# Reading a Nanobody Interface on Ferredoxin

The target is ferredoxin, a small iron-sulfur protein that carries electrons. The binder is a nanobody. Their sequences are:

Target: MEQNFNVTIRLNGKTQTFSCSSDQTIISGAESAGIELPSSCCAGLCTTCAARLSEGKIDQPDAMGIKPELQDEGYVLLCVAYPRSDLSIEAGQEDALYEAQFGQYQK

Starting binder: QVQLVETGGGLVQPGGSLRLSCTASGFLSGIAYETWYRQAPGKQRELVAVISVRKGRTNYTDSVRGRFTISRDNTKNMVYLQMNSLKPEDTAVYYCNVYGTDSWGQGTQVTVSS

Predicted complex (target, then binder):
């Protein structure tokens, strides 16, 4: 059964809410609502669309750019993630993801 | 599907230098990270260096920090690993990889020996 969920997104101190179908990616839902989020290739290897989930559930089987442990901690690639509940999301997390993924390898 | 070719390996004396090159083809645009790994005989493949494609941020495993430099030429889709002050423990097959993929080339052998 197709469902629509409310997605609340924070980016640069701005909070916006839009409806997103369970059958579309979060980035696609945002675009349909006229909301511009960081994105690039949308193939699951790019991390431009990286975000942190604070509330809700998603499904992102193609999120190859995020190691599994960090996916469990709530890191999401919005371009390949599908909503499975109402969501609360902190967008613009590419730099935070990099540090979480590679920060243990010292410069 | 990504195809990777590593070159630049060889035999070098301790304290010497080598520059490895990686040519990638057939991969999707918008990749986030390019990496170098190495595998010594009887050991698991280990991450050596990473570079973020868009911002050029670099990180290294502790054993090579200060000696190895990863870099990228975006106009040629080339990734390099400059290896200075080489030690016998750096002896391994070196592989480049697009992070998140299971695509591996043949690698290039680096041997550091007196």
């Amino acid at each position: 059964m197709e469902q629509n969920f409310n997605v609340t997104i924070r980016l640069n101190g701005k909070t916006q809410t839009f409806s997103c179908s369970s059958d579309q990616t979060i980035i696609s839902g945002a675009e349909s609502a006229g909301i511009e989020l960081p994105s690039s290739c949308c193939a699951g290897l790019c991390t431009t669309c990286a975000a942190r989930l604070s509330e809700g559930k998603i499904d992102q089987p193609d999120a190859m750019g995020i190691k599994p442990e960090l996916q469990d901690e709530g890191y999401v690639l919005l371009c390949v993630a599908y909503p499975r509940s109402d969501l609360s999301i902190e967008a613009g997390q590419e730099d935070a993801l990099y540090e979480a993924q590679f920060g243990q390898y010292q410069k | 599907q990504v195809q990777l070719v590593e070159t630049g390996g060889g035999l070098v004396q301790p304290g010497g230098s080598l520059r490895l090159s990686c040519t990638a083809s057939g991969f999707l645009s918008g990749i986030a990270y390019e990496t170098w790994y190495r595998q010594a005989p009887g050991k698991q493949r280990e991450l050596v260096a990473v570079i973020s494609v868009r911002k050029g941020r670099t990180n290294y495993t502790d054993s090579v920090r200060g000696r190895f430099t990863i870099s990228r030429d975006n106009t040629k889709n080339m990734v390099y690993l400059q290896m200075n002050s080489l030690k016998p423990e750096d002896t391994a097959v070196y592989y480049c990889n697009v992070y998140g993929t299971d695509s591996w080339g043949q690698g290039t052998q680096v041997t550091v020996s007196s």

## The site and the starting contacts

Every structure and every binding outcome here comes from a computer model, not from a measurement.

The modelled site has two sides. One is the stretch from P38 to T48, with G65 and L77 nearby. The other is the target's C-terminal part, where acidic E94, D95 and E99 sit among Y98, F102 and Y105.

In the starting binder, CDR1 residue A32 touches the target's C46 and T47, while Y33 hydrogen-bonds to T47 and lies against Y98 and F102. In CDR2, V50 meets F102 and S52 meets Y98. R54 forms a salt bridge with E94, K55 with D95, and R57 with both D95 and E99. N59 hydrogen-bonds to Y98 and to the backbone of F102 and Y105. In CDR3, Y99 rests on Q101 and F102, and T101 on L45.

Each round edits the best design so far, called the parent. An edited binder becomes the new parent only if it is predicted to bind better.

## Across the three loops

Q: Round 1 makes A32V in CDR1, N59Y in CDR2 and Y99R in CDR3. What happens?

A: The edited binder is predicted to bind much worse, so the starting design remains the parent. N59 loses its small polar side chain, and Y99 gives up an aromatic ring beside F102 for a charge. That charge may suit the spot poorly, but the model settles on no reliable placement for the variant, and the three edits cannot be separated.

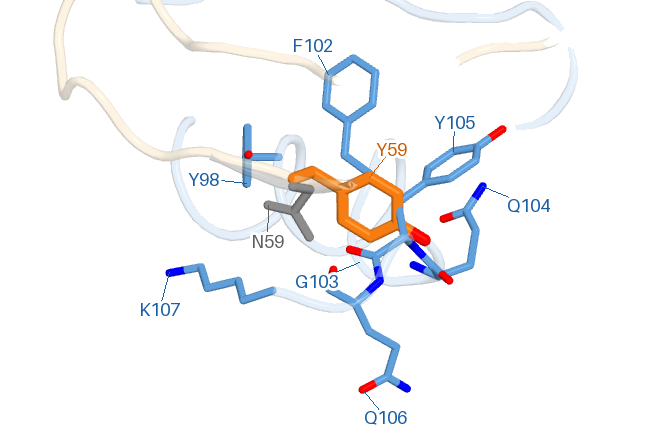
Close-up of N59Y laid onto the earlier design's pose, with the old side chain gray, the new one orange and target residues Y98, F102, G103, Q104, Y105, Q106 and K107 blue. In every panel, a dashed line is a polar contact in that particular model; only those that persist from model to model count as bonds in the text.

Q: Round 2 tries Y33D in CDR1, S52G in CDR2 and Y99M in CDR3. Better or worse than the parent?

A: The modelled interface deteriorates badly, and the parent stays. Y33 had combined a hydrogen bond to T47 with contact to the rings of Y98 and F102. D33 is smaller and charged, which probably suits those rings less well. S52 had touched Y98, and Y99 had touched Q101 and F102. No dependable new contacts can be read, and the blame cannot be divided.

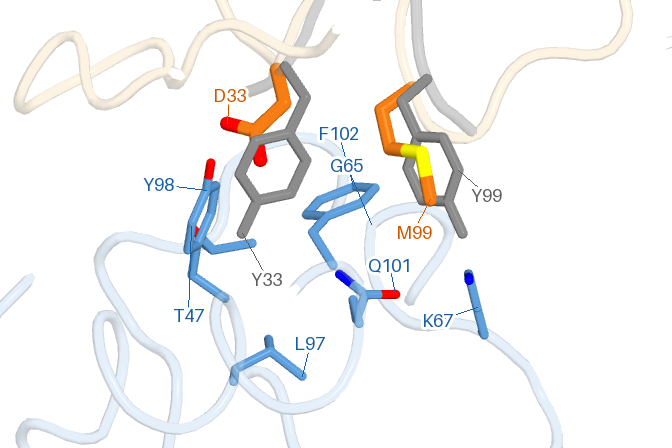
Close-up of Y33D and Y99M near target residues T47, G65, K67, L97, Y98, Q101 and F102.

## CDR1 and the middle of CDR2

Q: Round 3 pairs S29G in CDR1 with T58F in CDR2. Does the pair help?

A: It is computed to be unfavorable, and the parent is unchanged. Both original residues only graze the target, S29 at C41 and T58 at Y98 and K107, so lost contacts explain little. The much larger F58 may crowd its surroundings, but the variant's placement is too uncertain to show it.

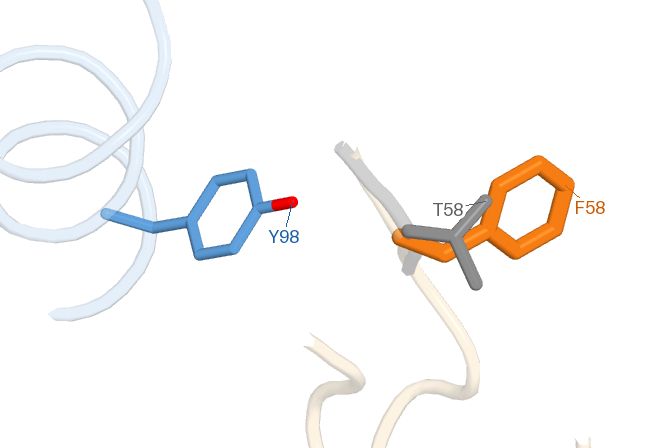
Close-up of T58F near target residue Y98.

Q: Round 4 combines G30K in CDR1 with V50I and R57L in CDR2. How does it fare?

A: Worse, by prediction; the parent holds. R57 had paired with the target's acids D95 and E99 and lain against Y98. L57 has no charge to offer those acids, a likely cost. G30 had made only marginal contact, and V50 had touched F102. The new pose is unreliable, so V50I in particular cannot be judged from this round.

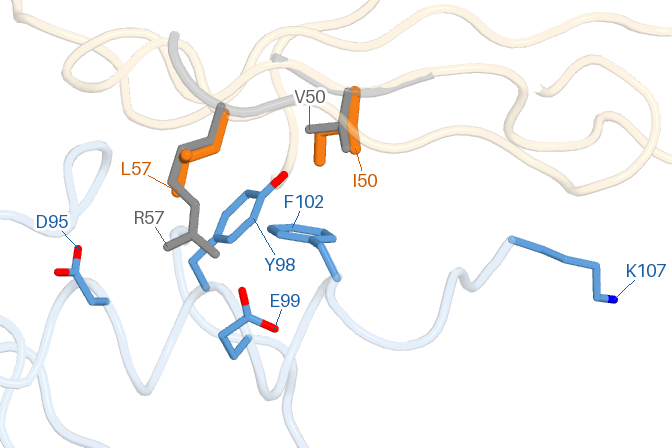
Close-up of R57L and V50I near target residues D95, Y98, E99, F102 and K107.

Q: Round 5 makes G30Y in CDR1 and R57W in CDR2. Can a large aromatic residue stand in for the arginine?

A: This pair is also predicted to bind worse, and it is not carried forward. W57 could in principle meet Y98, but it cannot replace the positive charge facing D95 and E99, which may matter more. G30Y changes at the same time, and the model gives no firm picture of either new side chain.

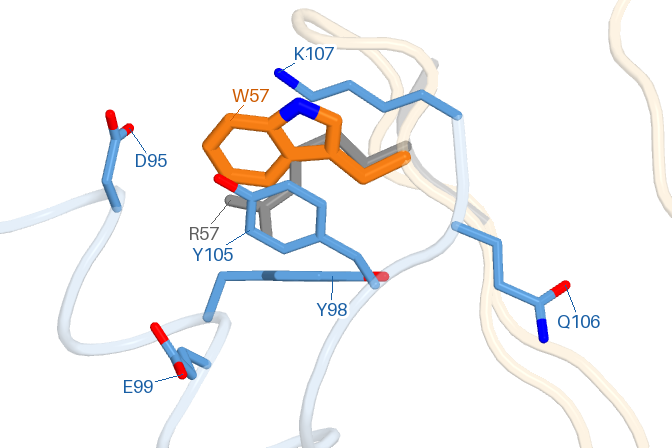
Close-up of R57W near target residues D95, Y98, E99, Y105, Q106 and K107.

Q: Round 6 joins Y33R in CDR1 to R57M in CDR2. What is the result?

A: The modelled interface becomes much worse, so the parent remains. R33 gives up the aromatic ring that had met Y98 and F102, and M57 gives up the charge that had met D95 and E99. Either loss could plausibly hurt. The two are not tested apart, and the variant's contacts are unresolved.

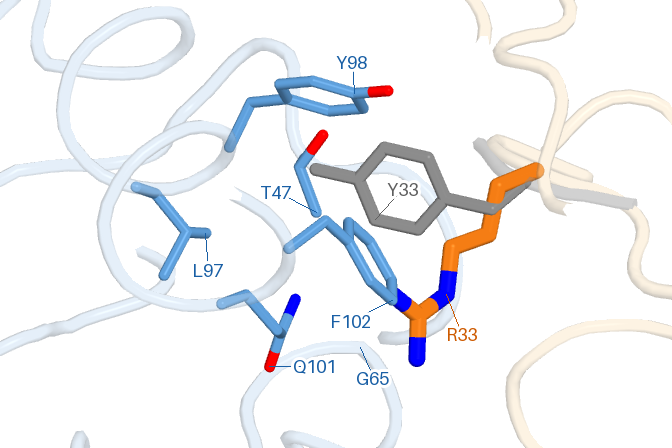
Close-up of Y33R laid onto the earlier design's pose, near target residues T47, G65, L97, Y98, Q101 and F102.

## CDR2 position 59 and its neighbors

Q: Round 7 makes L28F in CDR1 with S52T and N59K in CDR2. Is the set carried forward?

A: Yes: it is predicted to bind better and becomes the parent. K59 forms a salt bridge with the target's E99 and touches Y98, F102, Y105 and Q106, a wider reach than N59 had. A long, positive side chain plausibly suits this acidic, aromatic patch. T52 keeps the contact with Y98, and F28 shows no lasting target contact. Y33 loses its hydrogen bond to T47, yet the set as a whole comes out ahead.

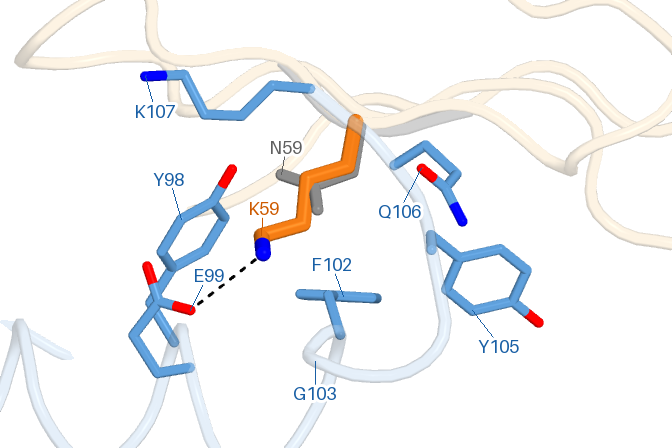
Close-up of N59K near target residues Y98, E99, F102, G103, Y105, Q106 and K107.

Q: Round 8 adds A32L in CDR1 and V50I in CDR2. What changes?

A: The modelled interface improves again, and this design is the new parent. The binder shifts on the target. L32 leaves C46 and T47 for G65 and L77, while I50 keeps F102 and adds Y105. Larger greasy side chains probably fill more of these nonpolar surfaces. Contacts from Y33 to T47 and from T101 to L45 are lost, but Y99 now reaches G65.

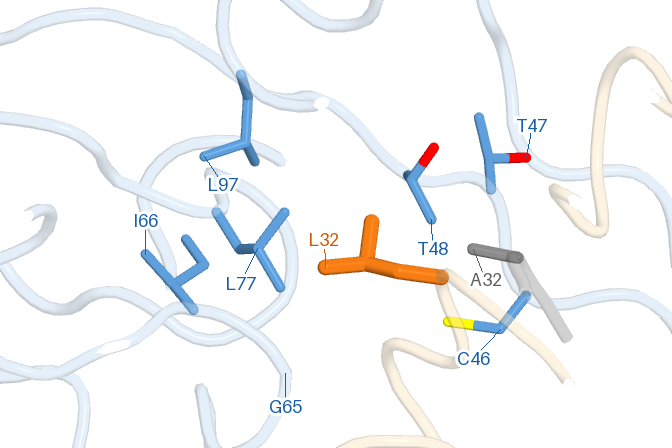
Close-up of A32L near target residues C46, T47, T48, G65, I66, L77 and L97.

Q: Round 9 applies L32A, I50V and K59N, returning three positions to their starting residues. Does the parent need the newer ones?

A: The reversal is computed to be strongly unfavorable, and the parent stays. The pose shifts back: A32 touches C46 and T47 again, and V50 keeps only F102. N59 hydrogen-bonds to the backbone of F102 but lacks the salt bridge to E99, perhaps an important loss. The three reversals come together, so their shares are unknown.

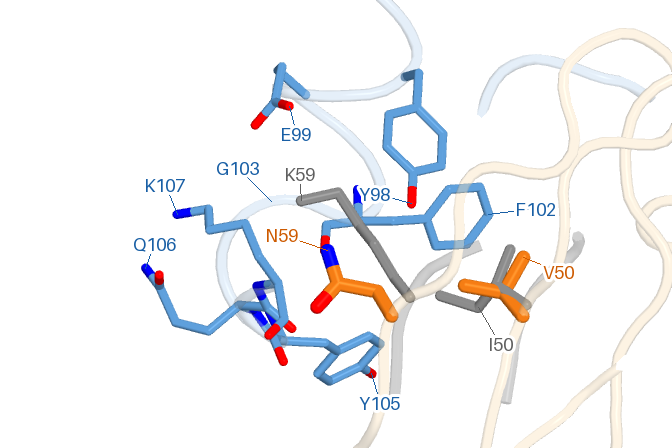
Close-up of K59N and I50V near target residues Y98, E99, F102, G103, Y105, Q106 and K107.

Q: Round 10 makes R54K and K59N in CDR2 and Y99W in CDR3. How does it compare?

A: It is predicted to bind much worse and is set aside. K54 keeps the positive charge that R54 used against E94, and W99 is still aromatic, whereas N59 lacks the charge that met E99. That makes K59N a reasonable suspect, though not a proven one, since the variant's pose is unclear.

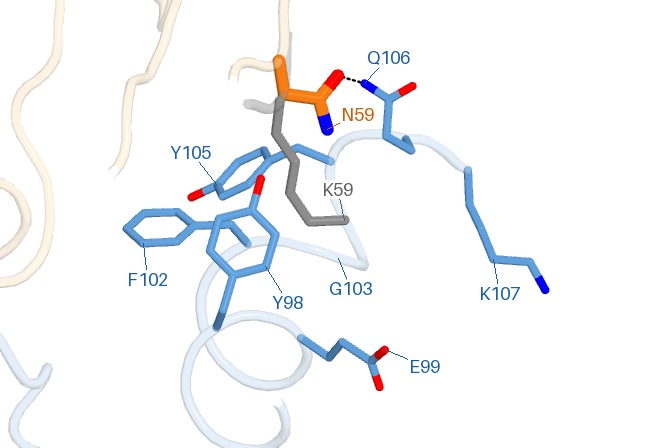
Close-up of K59N near target residues Y98, E99, F102, G103, Y105, Q106 and K107.

Q: Round 11 combines F28I in CDR1 with R54H and K59N in CDR2. Does it beat the parent?

A: No, the modelled interface deteriorates and the parent is kept. I28 keeps its contact with M64 and gains L45, along with backbone hydrogen bonds to G44 and C46. H54 still touches E94, but without a salt bridge. N59 retains Y105 and Q106 while losing E99, Y98 and F102. Weaker charge pairing with the acids may outweigh the gains in CDR1.

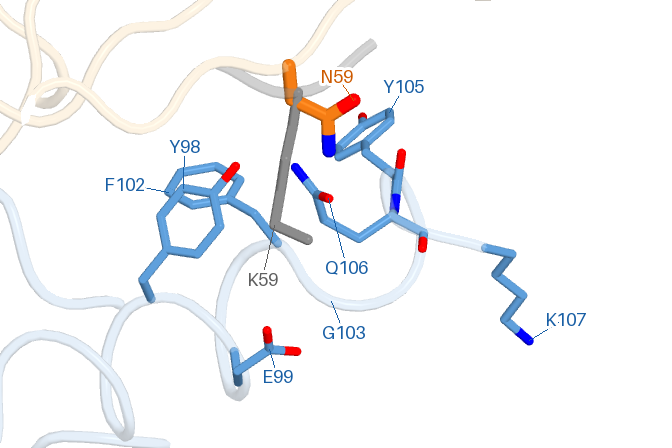
Close-up of K59N in the round with F28I and R54H, near target residues Y98, E99, F102, G103, Y105, Q106 and K107.

Q: Round 12 tries R54S, K59N and Y99W. What follows?

A: A much worse prediction, so the parent is again unchanged. W99 keeps the contacts Y99 had with G65 and F102, so lost contact there does not explain the result. S54 no longer pairs with E94, and N59 keeps only Q106. R57 moves its salt bridge from D95 to E99. Two positive charges have gone from an acidic area, a likely penalty.

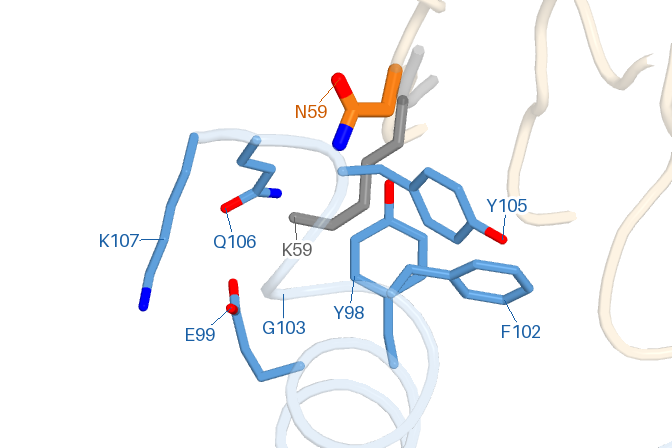
Close-up of K59N in the round with R54S and Y99W, near target residues Y98, E99, F102, G103, Y105, Q106 and K107.

## CDR1 and its CDR2 partners

Q: Round 13 makes L32R in CDR1 and R57E in CDR2. Can the charges be rearranged this way?

A: The pair is computed to be highly unfavorable, and the parent holds. L32 had rested on G65 and L77, where a charged R32 is probably less at home. E57 replaces the partner of D95 with another acid, which should repel it. The model finds no reliable pose, so neither effect can be confirmed.

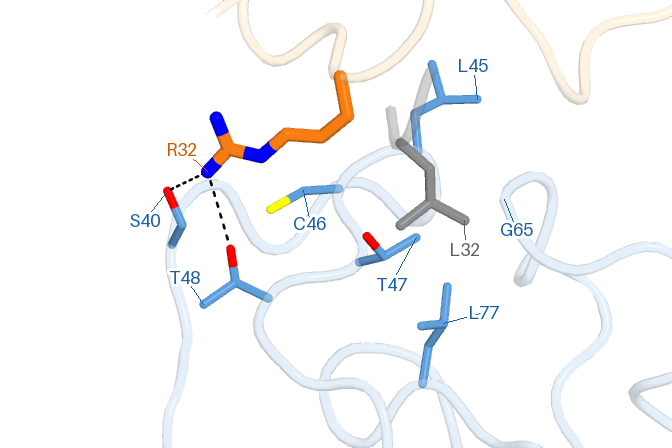
Close-up of L32R near target residues S40, L45, C46, T47, T48, G65 and L77.

Q: Round 14 pairs E34M in CDR1 with T58A in CDR2. What does the model say?

A: This design is predicted to bind better and becomes the parent. The reason is not evident at the edited positions: residue 34 has no lasting target contact before or after, and residue 58 only grazes Y98 and K107 in both. Nearby, I31 gains a backbone hydrogen bond to T47, I50 reaches Y98 and R54 touches P38. Any influence of the edits on these changes is probably indirect.

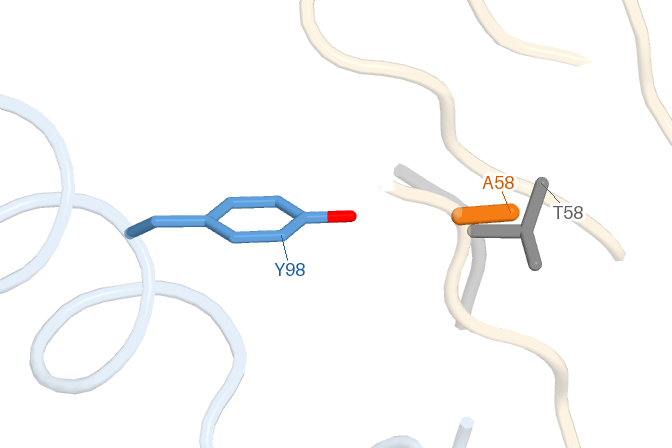
Close-up of T58A near target residue Y98.

Q: Round 15 introduces S29K and G30K, both in CDR1. Do two positive charges help here?

A: The modelled interface becomes much worse, and the parent stays. K29 does gain a salt bridge with D62 and contact with M64, and K30 touches C79. But G30 and F28 lose their backbone hydrogen bonds to C46, F28 also loses one to G44, and F27 no longer touches G44. The new salt bridge apparently does not repay the disturbed loop.

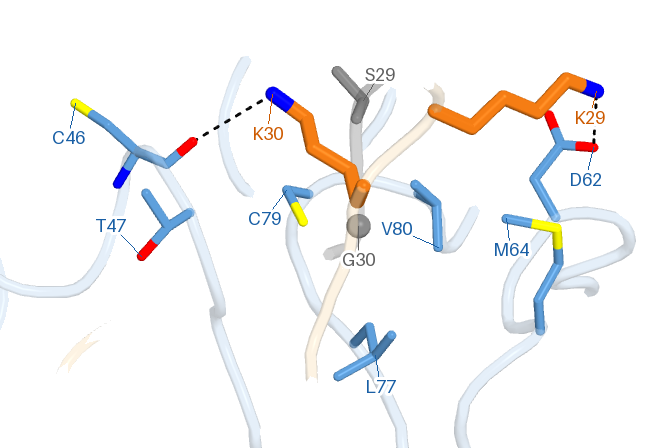
Close-up of G30K and S29K near target residues C46, T47, D62, M64, L77, C79 and V80.

Q: Round 16 makes L32R in CDR1 and R57S in CDR2. Is this pairing any better than the parent?

A: It is predicted to bind much worse and is not adopted. L32 had touched G65, I66 and L77; R32 has only slight contact with T47. S57 keeps the backbone hydrogen bond to Y98 but not the salt bridge to D95. The backbone bonds from F28 and G30 disappear too. Losing both a greasy contact and a charge pair fits the result, without ranking the two.

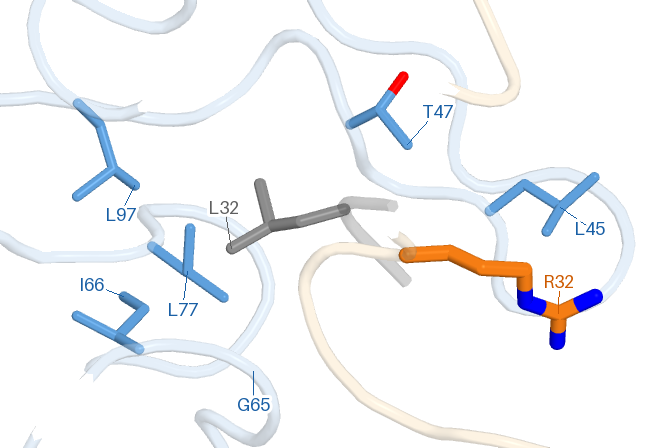
Close-up of L32R near target residues L45, T47, G65, I66, L77 and L97.

Q: Round 17 edits the start of CDR1 with G26S and F27L. How does the design respond?

A: The change is computed to be strongly unfavorable, so the parent is retained. F27 had touched G44, and L27 makes no steady target contact, nor does S26. The backbone hydrogen bonds from F28 and G30 are lost as well. L27 is still greasy but not aromatic, and that difference may matter; G26S could equally have contributed.

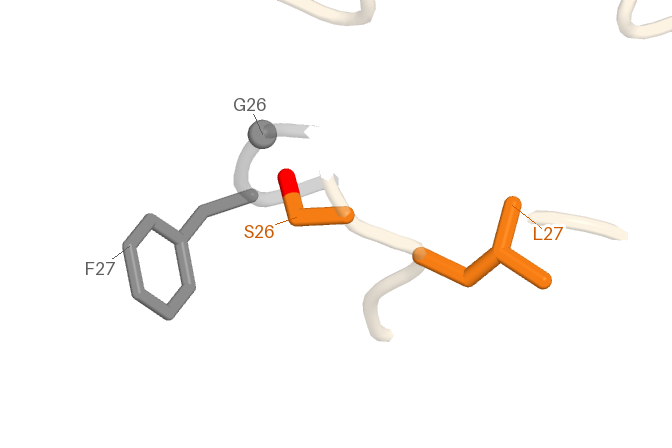
Close-up of F27L and G26S, with the old binder laid onto the new pose and no target residue close enough to be drawn.

## The final design and what this target wants

The best design is the round 14 binder, predicted to bind far better than the starting one. It carries L28F, A32L, E34M, V50I, S52T, T58A and N59K.

Final binder: QVQLVETGGGLVQPGGSLRLSCTASGFFSGILYMTWYRQAPGKQRELVAIITVRKGRAKYTDSVRGRFTISRDNTKNMVYLQMNSLKPEDTAVYYCNVYGTDSWGQGTQVTVSS

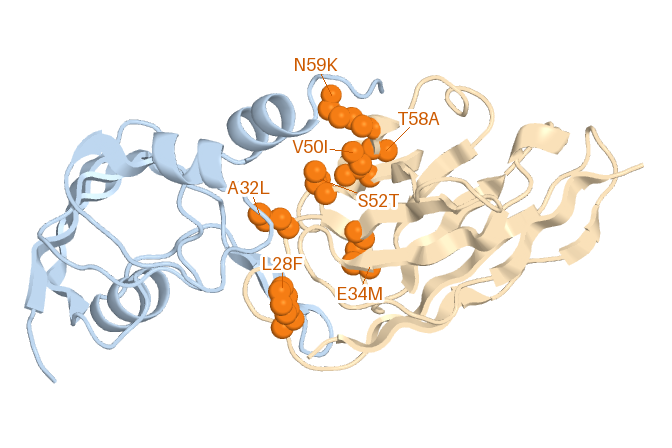
The whole final complex, with the target pale blue, the binder pale orange and the side chains that differ from the start shown as orange spheres.

The predictions favor a binder that is positive toward the target's acids and greasy or aromatic elsewhere. In CDR2, K59 pairs with E99 and R57 with D95. Every replacement tried at 57, whether greasy, aromatic, small or acidic, came in a losing round, though always with another edit. R54 pairs with E94, but its replacements always came with K59N, so its own weight is uncertain. Position 50 favors a greasy residue against F102 and Y105; isoleucine appeared in both a losing and a winning set.

In CDR1, L32 suits the surface of G65, I66 and L77, and arginine there lost twice, each time alongside a change at 57. Y33 and F27 are best left aromatic, and G30 left as glycine, since their tested replacements all lost in company. The same holds for Y99 in CDR3, where even tryptophan lost beside other edits. Position 58 has little contact; alanine was in a winning pair and phenylalanine in a losing one.

What to avoid, on this evidence, is an acid facing D95, a charge in place of L32 or Y33, and edits that disturb the backbone hydrogen bonds of F28 and G30.